User: The target is a Cupin type-2 domain-containing protein, or possibly one domain of it.

Target sequence: MRERMTSMKTSRILAAALLVVGSGLALQAAKAQQAGLHRTDLLQHDLGQPGRETVQVRVDFDPGAVSIKHSHPGEEVAYVLEGSLEYQLEGRAPVTLHAGDALFIPAGAAHLAKNVGNGKASELATYIVEKGSPLVVPVK

Starting minibinder: NIERQVEAYAEAQGFTIDQAIDYMEEQYEDHQRDLRRLIRFVRDEIAEARAGGSDESREEARELRAILQMLQRAQAQTNYQLYQLRRLAASR

All structures and effects discussed here come from computation, not from experimental measurement.

The first round is Q13M+L64M, in binder helices 1 and 3. What happens?

Model: The starting design has no reliable pose, so neither old residue has known contacts. Predicted binding is weaker with the pair. The variant has no dependable placement either, leaving the drop unexplained, and the starting design remains the parent.

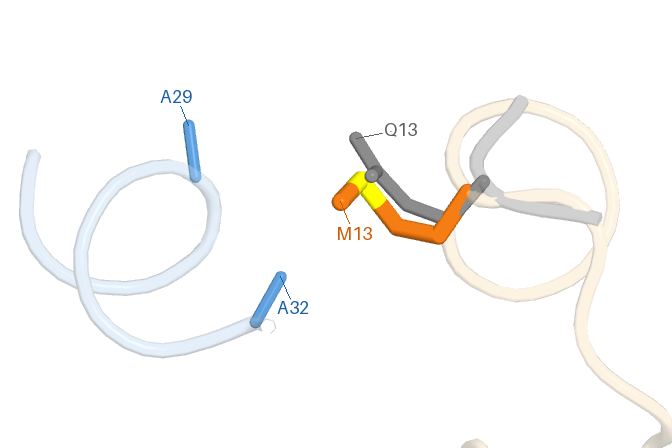
Q13M near target A29 and A32, with the old binder overlaid on the new pose, the old side chain gray, the new one orange and target residues blue. These views use one predicted model apiece and draw its polar contacts as dashes; the text counts only contacts that most of the models share.

User: What about M70F, in helix 3?

Model: M70 likewise has no established partners. Predicted binding is essentially unchanged, and the mutation is not kept. With the pose still uncertain, this says little about which side chain suits the position.

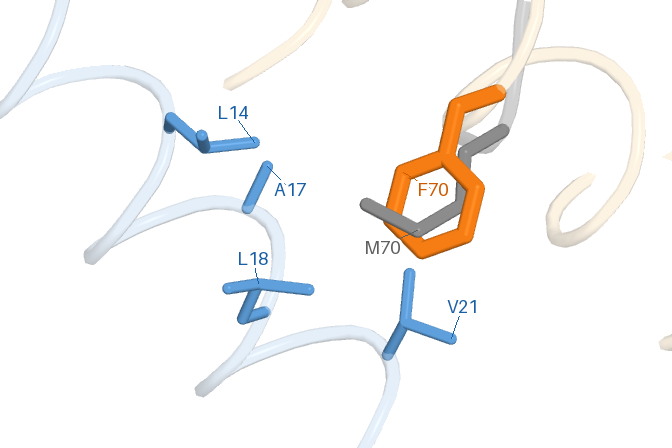
M70F with target L14, A17, L18 and V21.

User: And Q27E, in helix 2?

Model: Q27 has no contacts that can be trusted. With glutamate, predicted binding is much stronger, and this becomes the parent. A credible pose emerges, with binder E27 resting against target L27. Target K31 and K140 are nearby, so the added negative charge may help settle the binder beside these lysines.

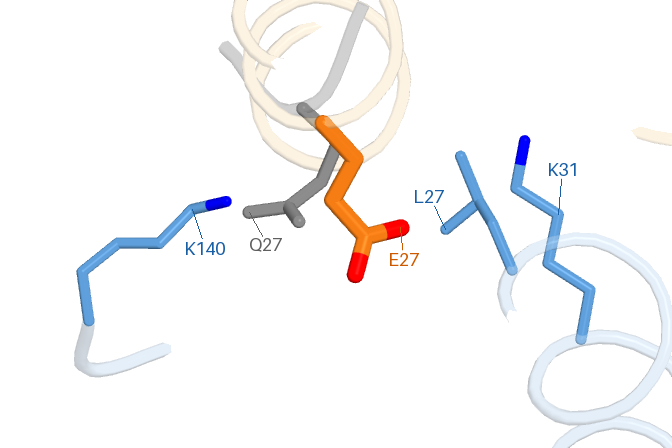
Q27E with target L27, K31 and K140.

User: What does E11V+L35M do?

Model: Binder E11, in helix 1, grazes target R39, while L35, in helix 2, sits against target V20. The pair makes predicted binding far weaker and is discarded. The pose becomes unreliable. Losing an acid near an arginine or reshaping a hydrophobic contact could be responsible, but the two cannot be separated.

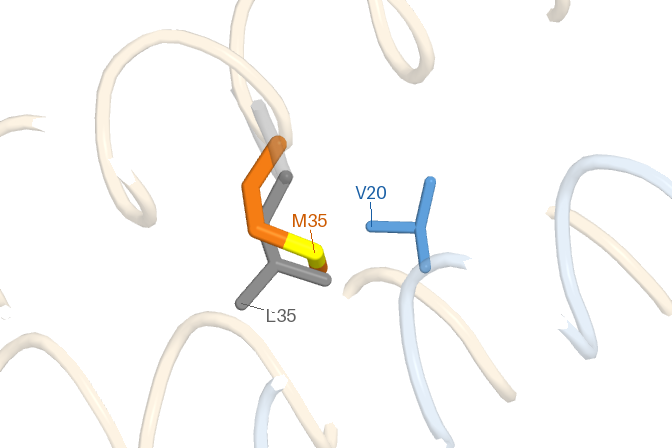
L35M with target V20.

User: How about E26R?

Model: Binder E26, in helix 2, lies against target K140 and forms a salt bridge with it. Predicted binding is much weaker after the swap, so E26 stays. No convincing pose remains, probably because reversing the charge turns attraction to the lysine into repulsion.

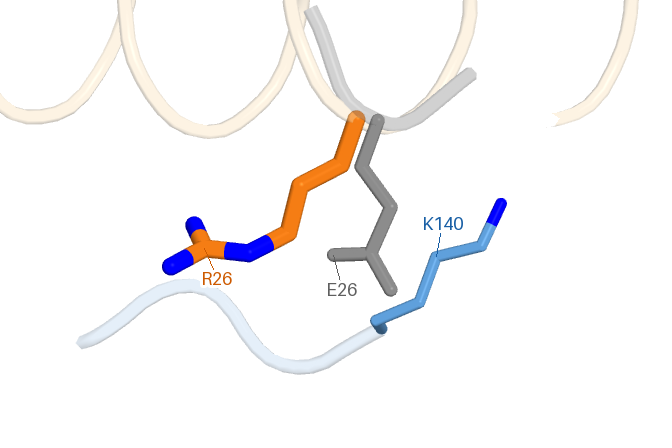
E26R with target K140.

User: Next is E45M, farther along helix 2.

Model: Binder E45 makes a salt bridge with target K9 and touches target I13. Methionine gives far weaker predicted binding and is dropped. It contacts both residues but cannot pair with the lysine's charge. Binder helix 1 also loses the hydrogen bonds from Y9 and Q13 to target Q34, and A12's contact with target A35. The salt bridge may help position the whole binder.

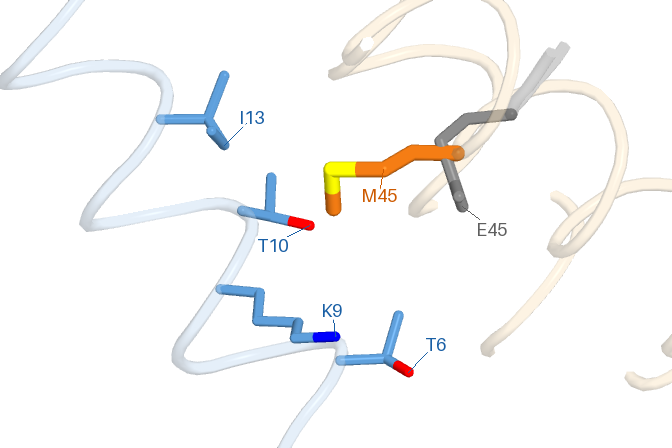
E45M with target T6, K9, T10 and I13.

User: What happens with M70Y?

Model: In this parent, binder M70 lies against target A17 and L18. Predicted binding comes out much weaker, and the parent is unchanged. Tyrosine keeps those contacts and reaches target V21, as does binder A74, but binder Q13 loses its hydrogen bond to the target Q34 backbone. The polar hydroxyl may be poorly suited to this nonpolar patch.

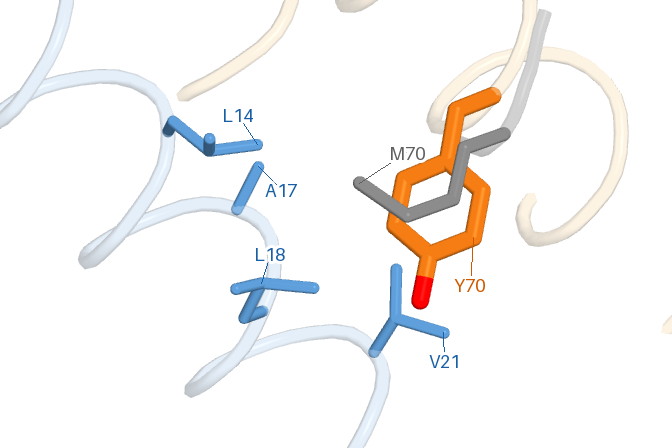
M70Y with target L14, A17, L18 and V21.

User: And F15L?

Model: Binder F15, in the loop between helices 1 and 2, nestles against target I68, V136 and P138. Leucine makes predicted binding much stronger and is carried forward. It keeps the same partners, while binder Q13 gains a hydrogen bond to the target V66 backbone and binder Y9 loses contact with target I68. The smaller hydrophobic side chain probably lets this region seat better.

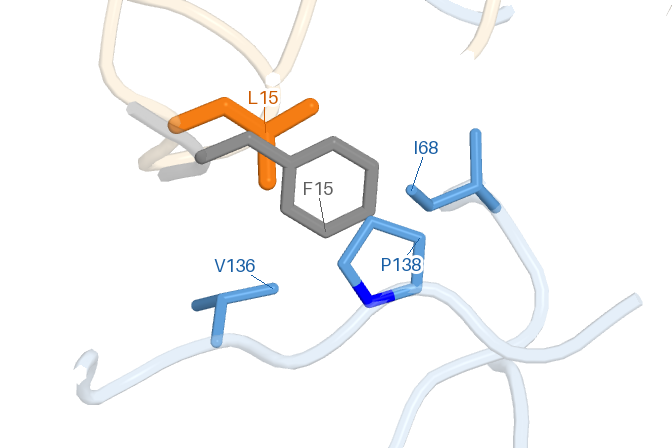
F15L with target I68, V136 and P138.

User: What comes of H31Y+M70F?

Model: Binder H31, in helix 2, contacts target V20 and G24, and M70 contacts target A17 and L18. Together the mutations give stronger predicted binding, and both enter the parent. Each new ring retains the old contacts and adds target V21, plausibly covering more of the target's hydrophobic helix. Neither can be credited separately, since M70F alone appeared only in a design without a reliable pose.

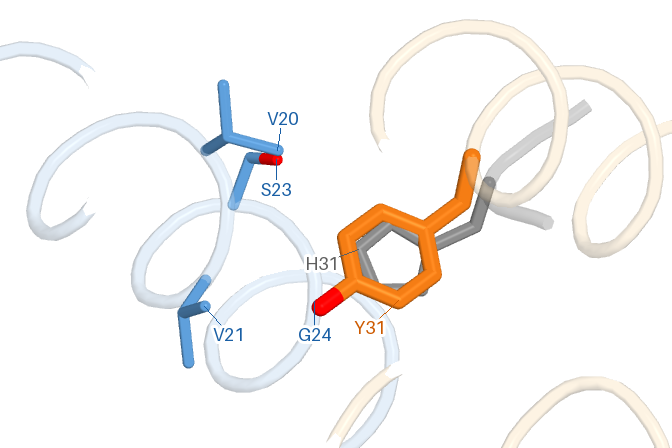
H31Y with target V20, V21, S23 and G24.

User: What about E11K?

Model: Binder E11 only skims target R39. Predicted binding stays about the same, so the parent keeps glutamate. Lysine makes the same marginal contact, suggesting that charge matters little at this edge of the interface.

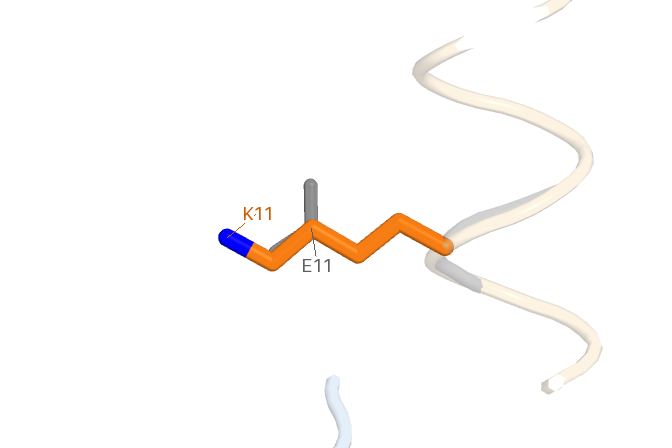
E11K, with no target residue near enough to show.

User: How does L35Y fare?

Model: Binder L35 rests on target V20. With tyrosine, predicted binding is far weaker, and leucine stays. The ring reaches target V21 as well, and binder Y31 and Q19 gain contacts with target S23 and P134, respectively. However, binder Q13 loses its hydrogen bonds to the backbone of target Q34 and V66, and binder Y28 leaves target L27. The extra bulk seems to shift the binder at the expense of more useful contacts.

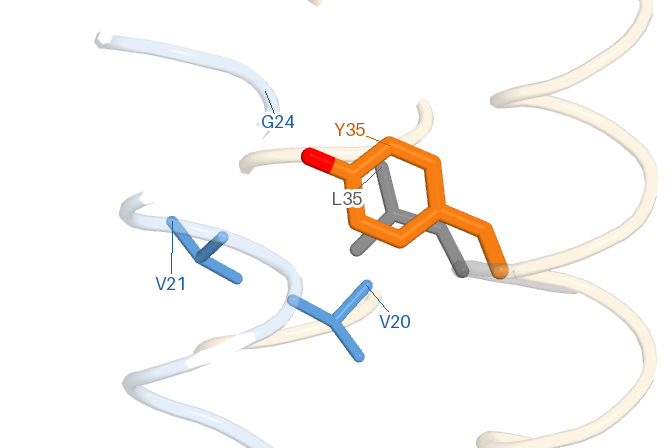
L35Y with target V20, V21 and G24.

User: And E59Y, in helix 3?

Model: Binder E59 brushes target M5. There is no appreciable change in predicted binding, and the mutation is left out. Tyrosine brushes target R4 instead, so the position appears too peripheral for a ring to add much.

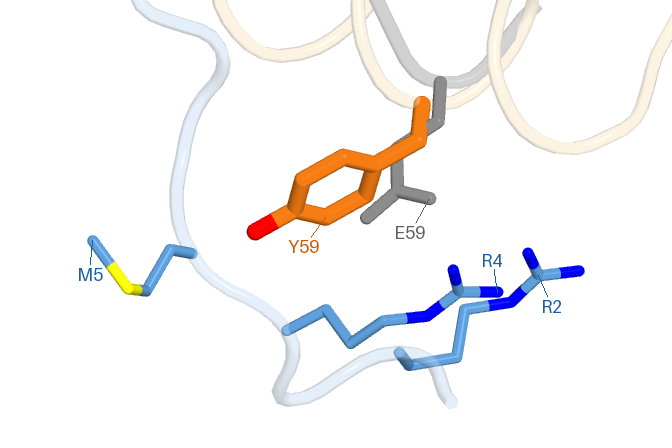
E59Y with target R2, R4 and M5.

User: What does L35R do?

Model: It replaces the binder leucine that contacts target V20. Predicted binding is much weaker, so the parent stands. Arginine still touches V20, and binder E45 adds packing against target K9, but binder Y9 and A12 lose their hold on target Q34 and A35. A long, charged side chain probably fits this hydrophobic spot badly, with effects reaching helix 1.

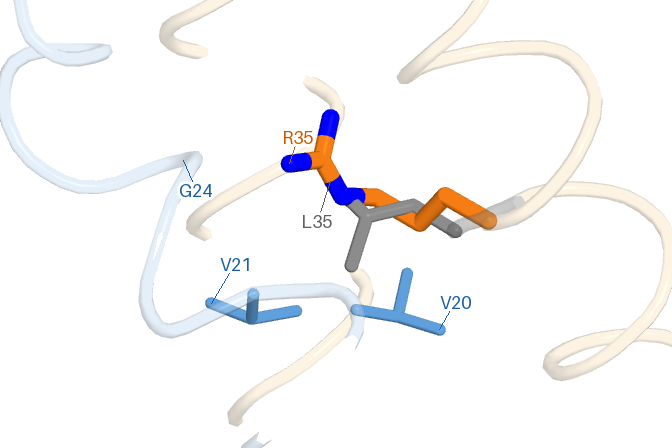
L35R with target V20, V21 and G24.

User: How about Y31S?

Model: Binder Y31 covers target V20, V21 and G24. Serine leaves predicted binding far weaker and is not adopted. It only just reaches G24. Binder D34 and Q19 pick up target V20 and P134, respectively, but binder Y9 and Q13 lose their hydrogen bonds to target Q34, and A12 leaves target A35. Glycine leaves room on the target helix that a ring can fill and serine likely cannot.

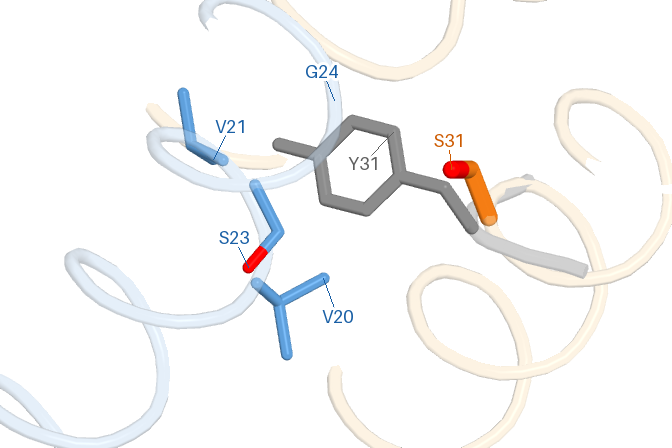
Y31S with target V20, V21, S23 and G24.

User: What happens with Y23R?

Model: Binder Y23, in helix 2, lies across target I68, P138 and K140. The result is much weaker predicted binding, and tyrosine is retained. The pose is no longer trustworthy. Arginine removes the aromatic surface and puts a positive charge near the lysine, and either could contribute.

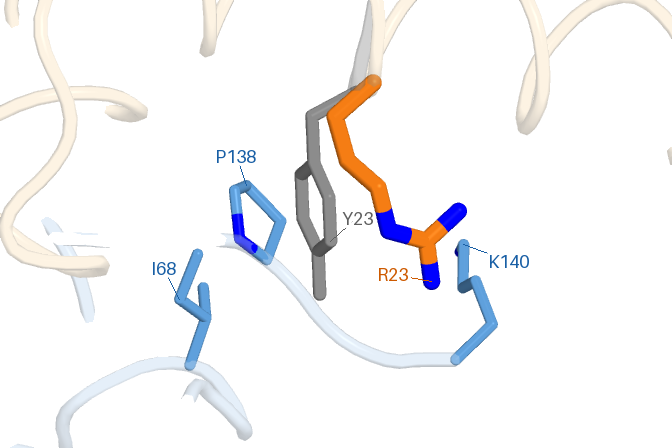
Y23R overlaid on the parent's pose, with target I68, P138 and K140.

User: And A74G, in helix 3?

Model: Binder A74 makes only glancing contact with target V21. Predicted binding is much weaker with glycine, so alanine stays. G74 has no consistent target contact, and binder Y31 trades target V21 for S23 and a hydrogen bond to the V20 backbone. The small lost contact hardly explains so large an effect; glycine may loosen the helix and disturb neighboring side chains.

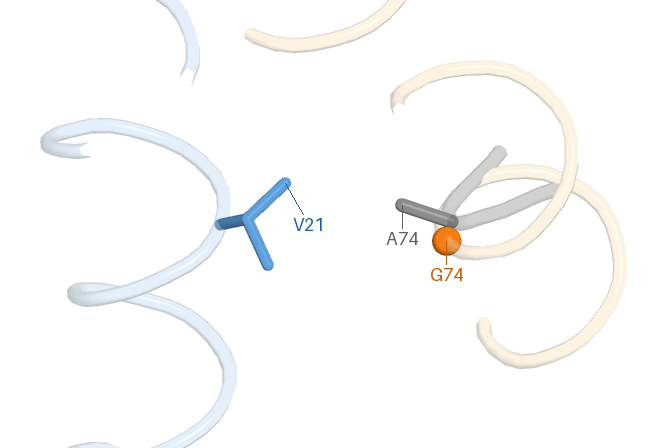
A74G with target V21.

User: What about Q13W+E60L?

Model: Binder Q13 hydrogen-bonds to the backbone of target Q34, V66 and I68, and sits against S67 and I68. Binder E60, in helix 3, lightly touches target S7, K9 and T10. Predicted binding is far weaker for the pair, which is set aside. No reliable pose survives. Tryptophan is unlikely to reproduce glutamine's hydrogen bonds, though E60L may share the responsibility.

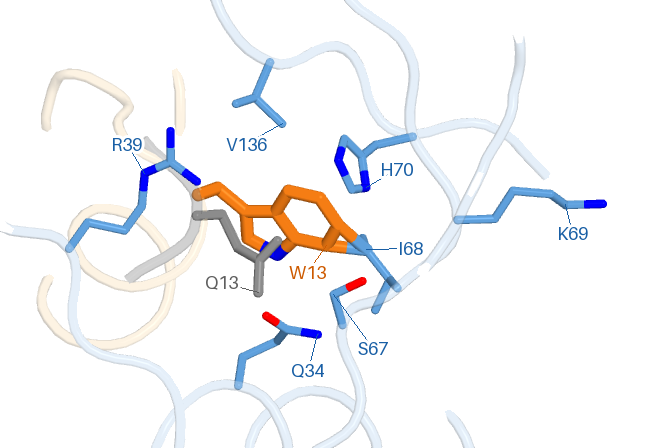
Q13W with target residues including Q34, S67, I68 and V136.

User: And Q13K?

Model: This changes only the binder glutamine that bonds to the backbone of target Q34, V66 and I68. Predicted binding is again much weaker, and Q13 stays. The pose becomes uncertain here too. Glutamine's amide can both donate and accept hydrogen bonds, whereas lysine's amine only donates and brings a charge, which likely disrupts the network.

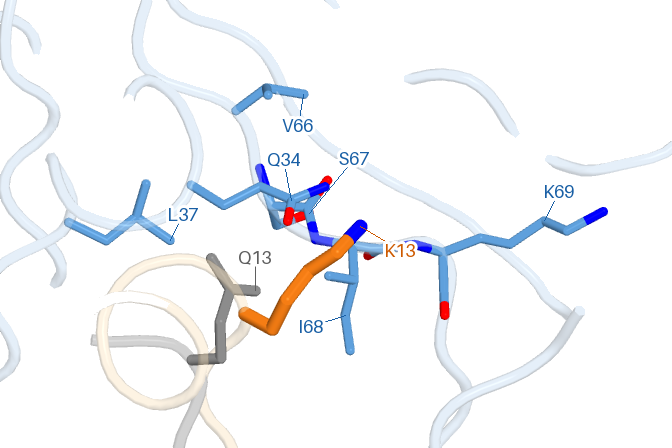
Q13K overlaid on the parent's pose, with target residues including Q34, V66, S67 and I68.

User: Which design is best overall?

Model: The one carrying F15L+Q27E+H31Y+M70F. Its predicted binding is much stronger than the starting design's, and its interface is modelled with confidence.

Final sequence: NIERQVEAYAEAQGLTIDQAIDYMEEEYEDYQRDLRRLIRFVRDEIAEARAGGSDESREEARELRAILQFLQRAQAQTNYQLYQLRRLAASR

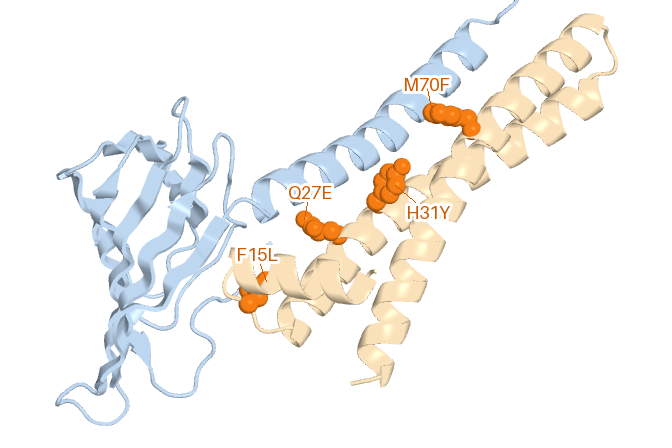
The final complex, with the target pale blue, the binder pale orange and side chains that differ from the start as orange spheres.

User: What does this target want from a binder?

Model: The predictions favor a nonpolar face along the target helix from I13 to G24. Binder Y31 and F70 supply rings around target V21, and L35 provides a compact hydrophobic contact with V20. Binder L38, F41, L64, I67 and L71 extend that face, although their individual contributions are untested.

At target I68, V136 and P138, the predictions prefer leucine to phenylalanine at binder position 15, with aromatic Y23 alongside. They also favor glutamine at binder position 13 for its hydrogen bonds to the target backbone. Several variants with weaker predicted binding lose those bonds or the nearby contacts of binder Y9 and A12.

Acidic side chains are favored opposite the target's lysines: in the final model, binder E27 forms a salt bridge with K31, E45 forms one with K9, and E26 lies against K140. Binder positions 11 and 59 appear tolerant of the substitutions tried.

The predictions argue against positive charge at binder positions 13, 23, 26 and 35, tyrosine at 35 or 70, serine at 31, methionine at 45 and glycine at 74. They favor a new contact only when it leaves the rest of the interface well seated.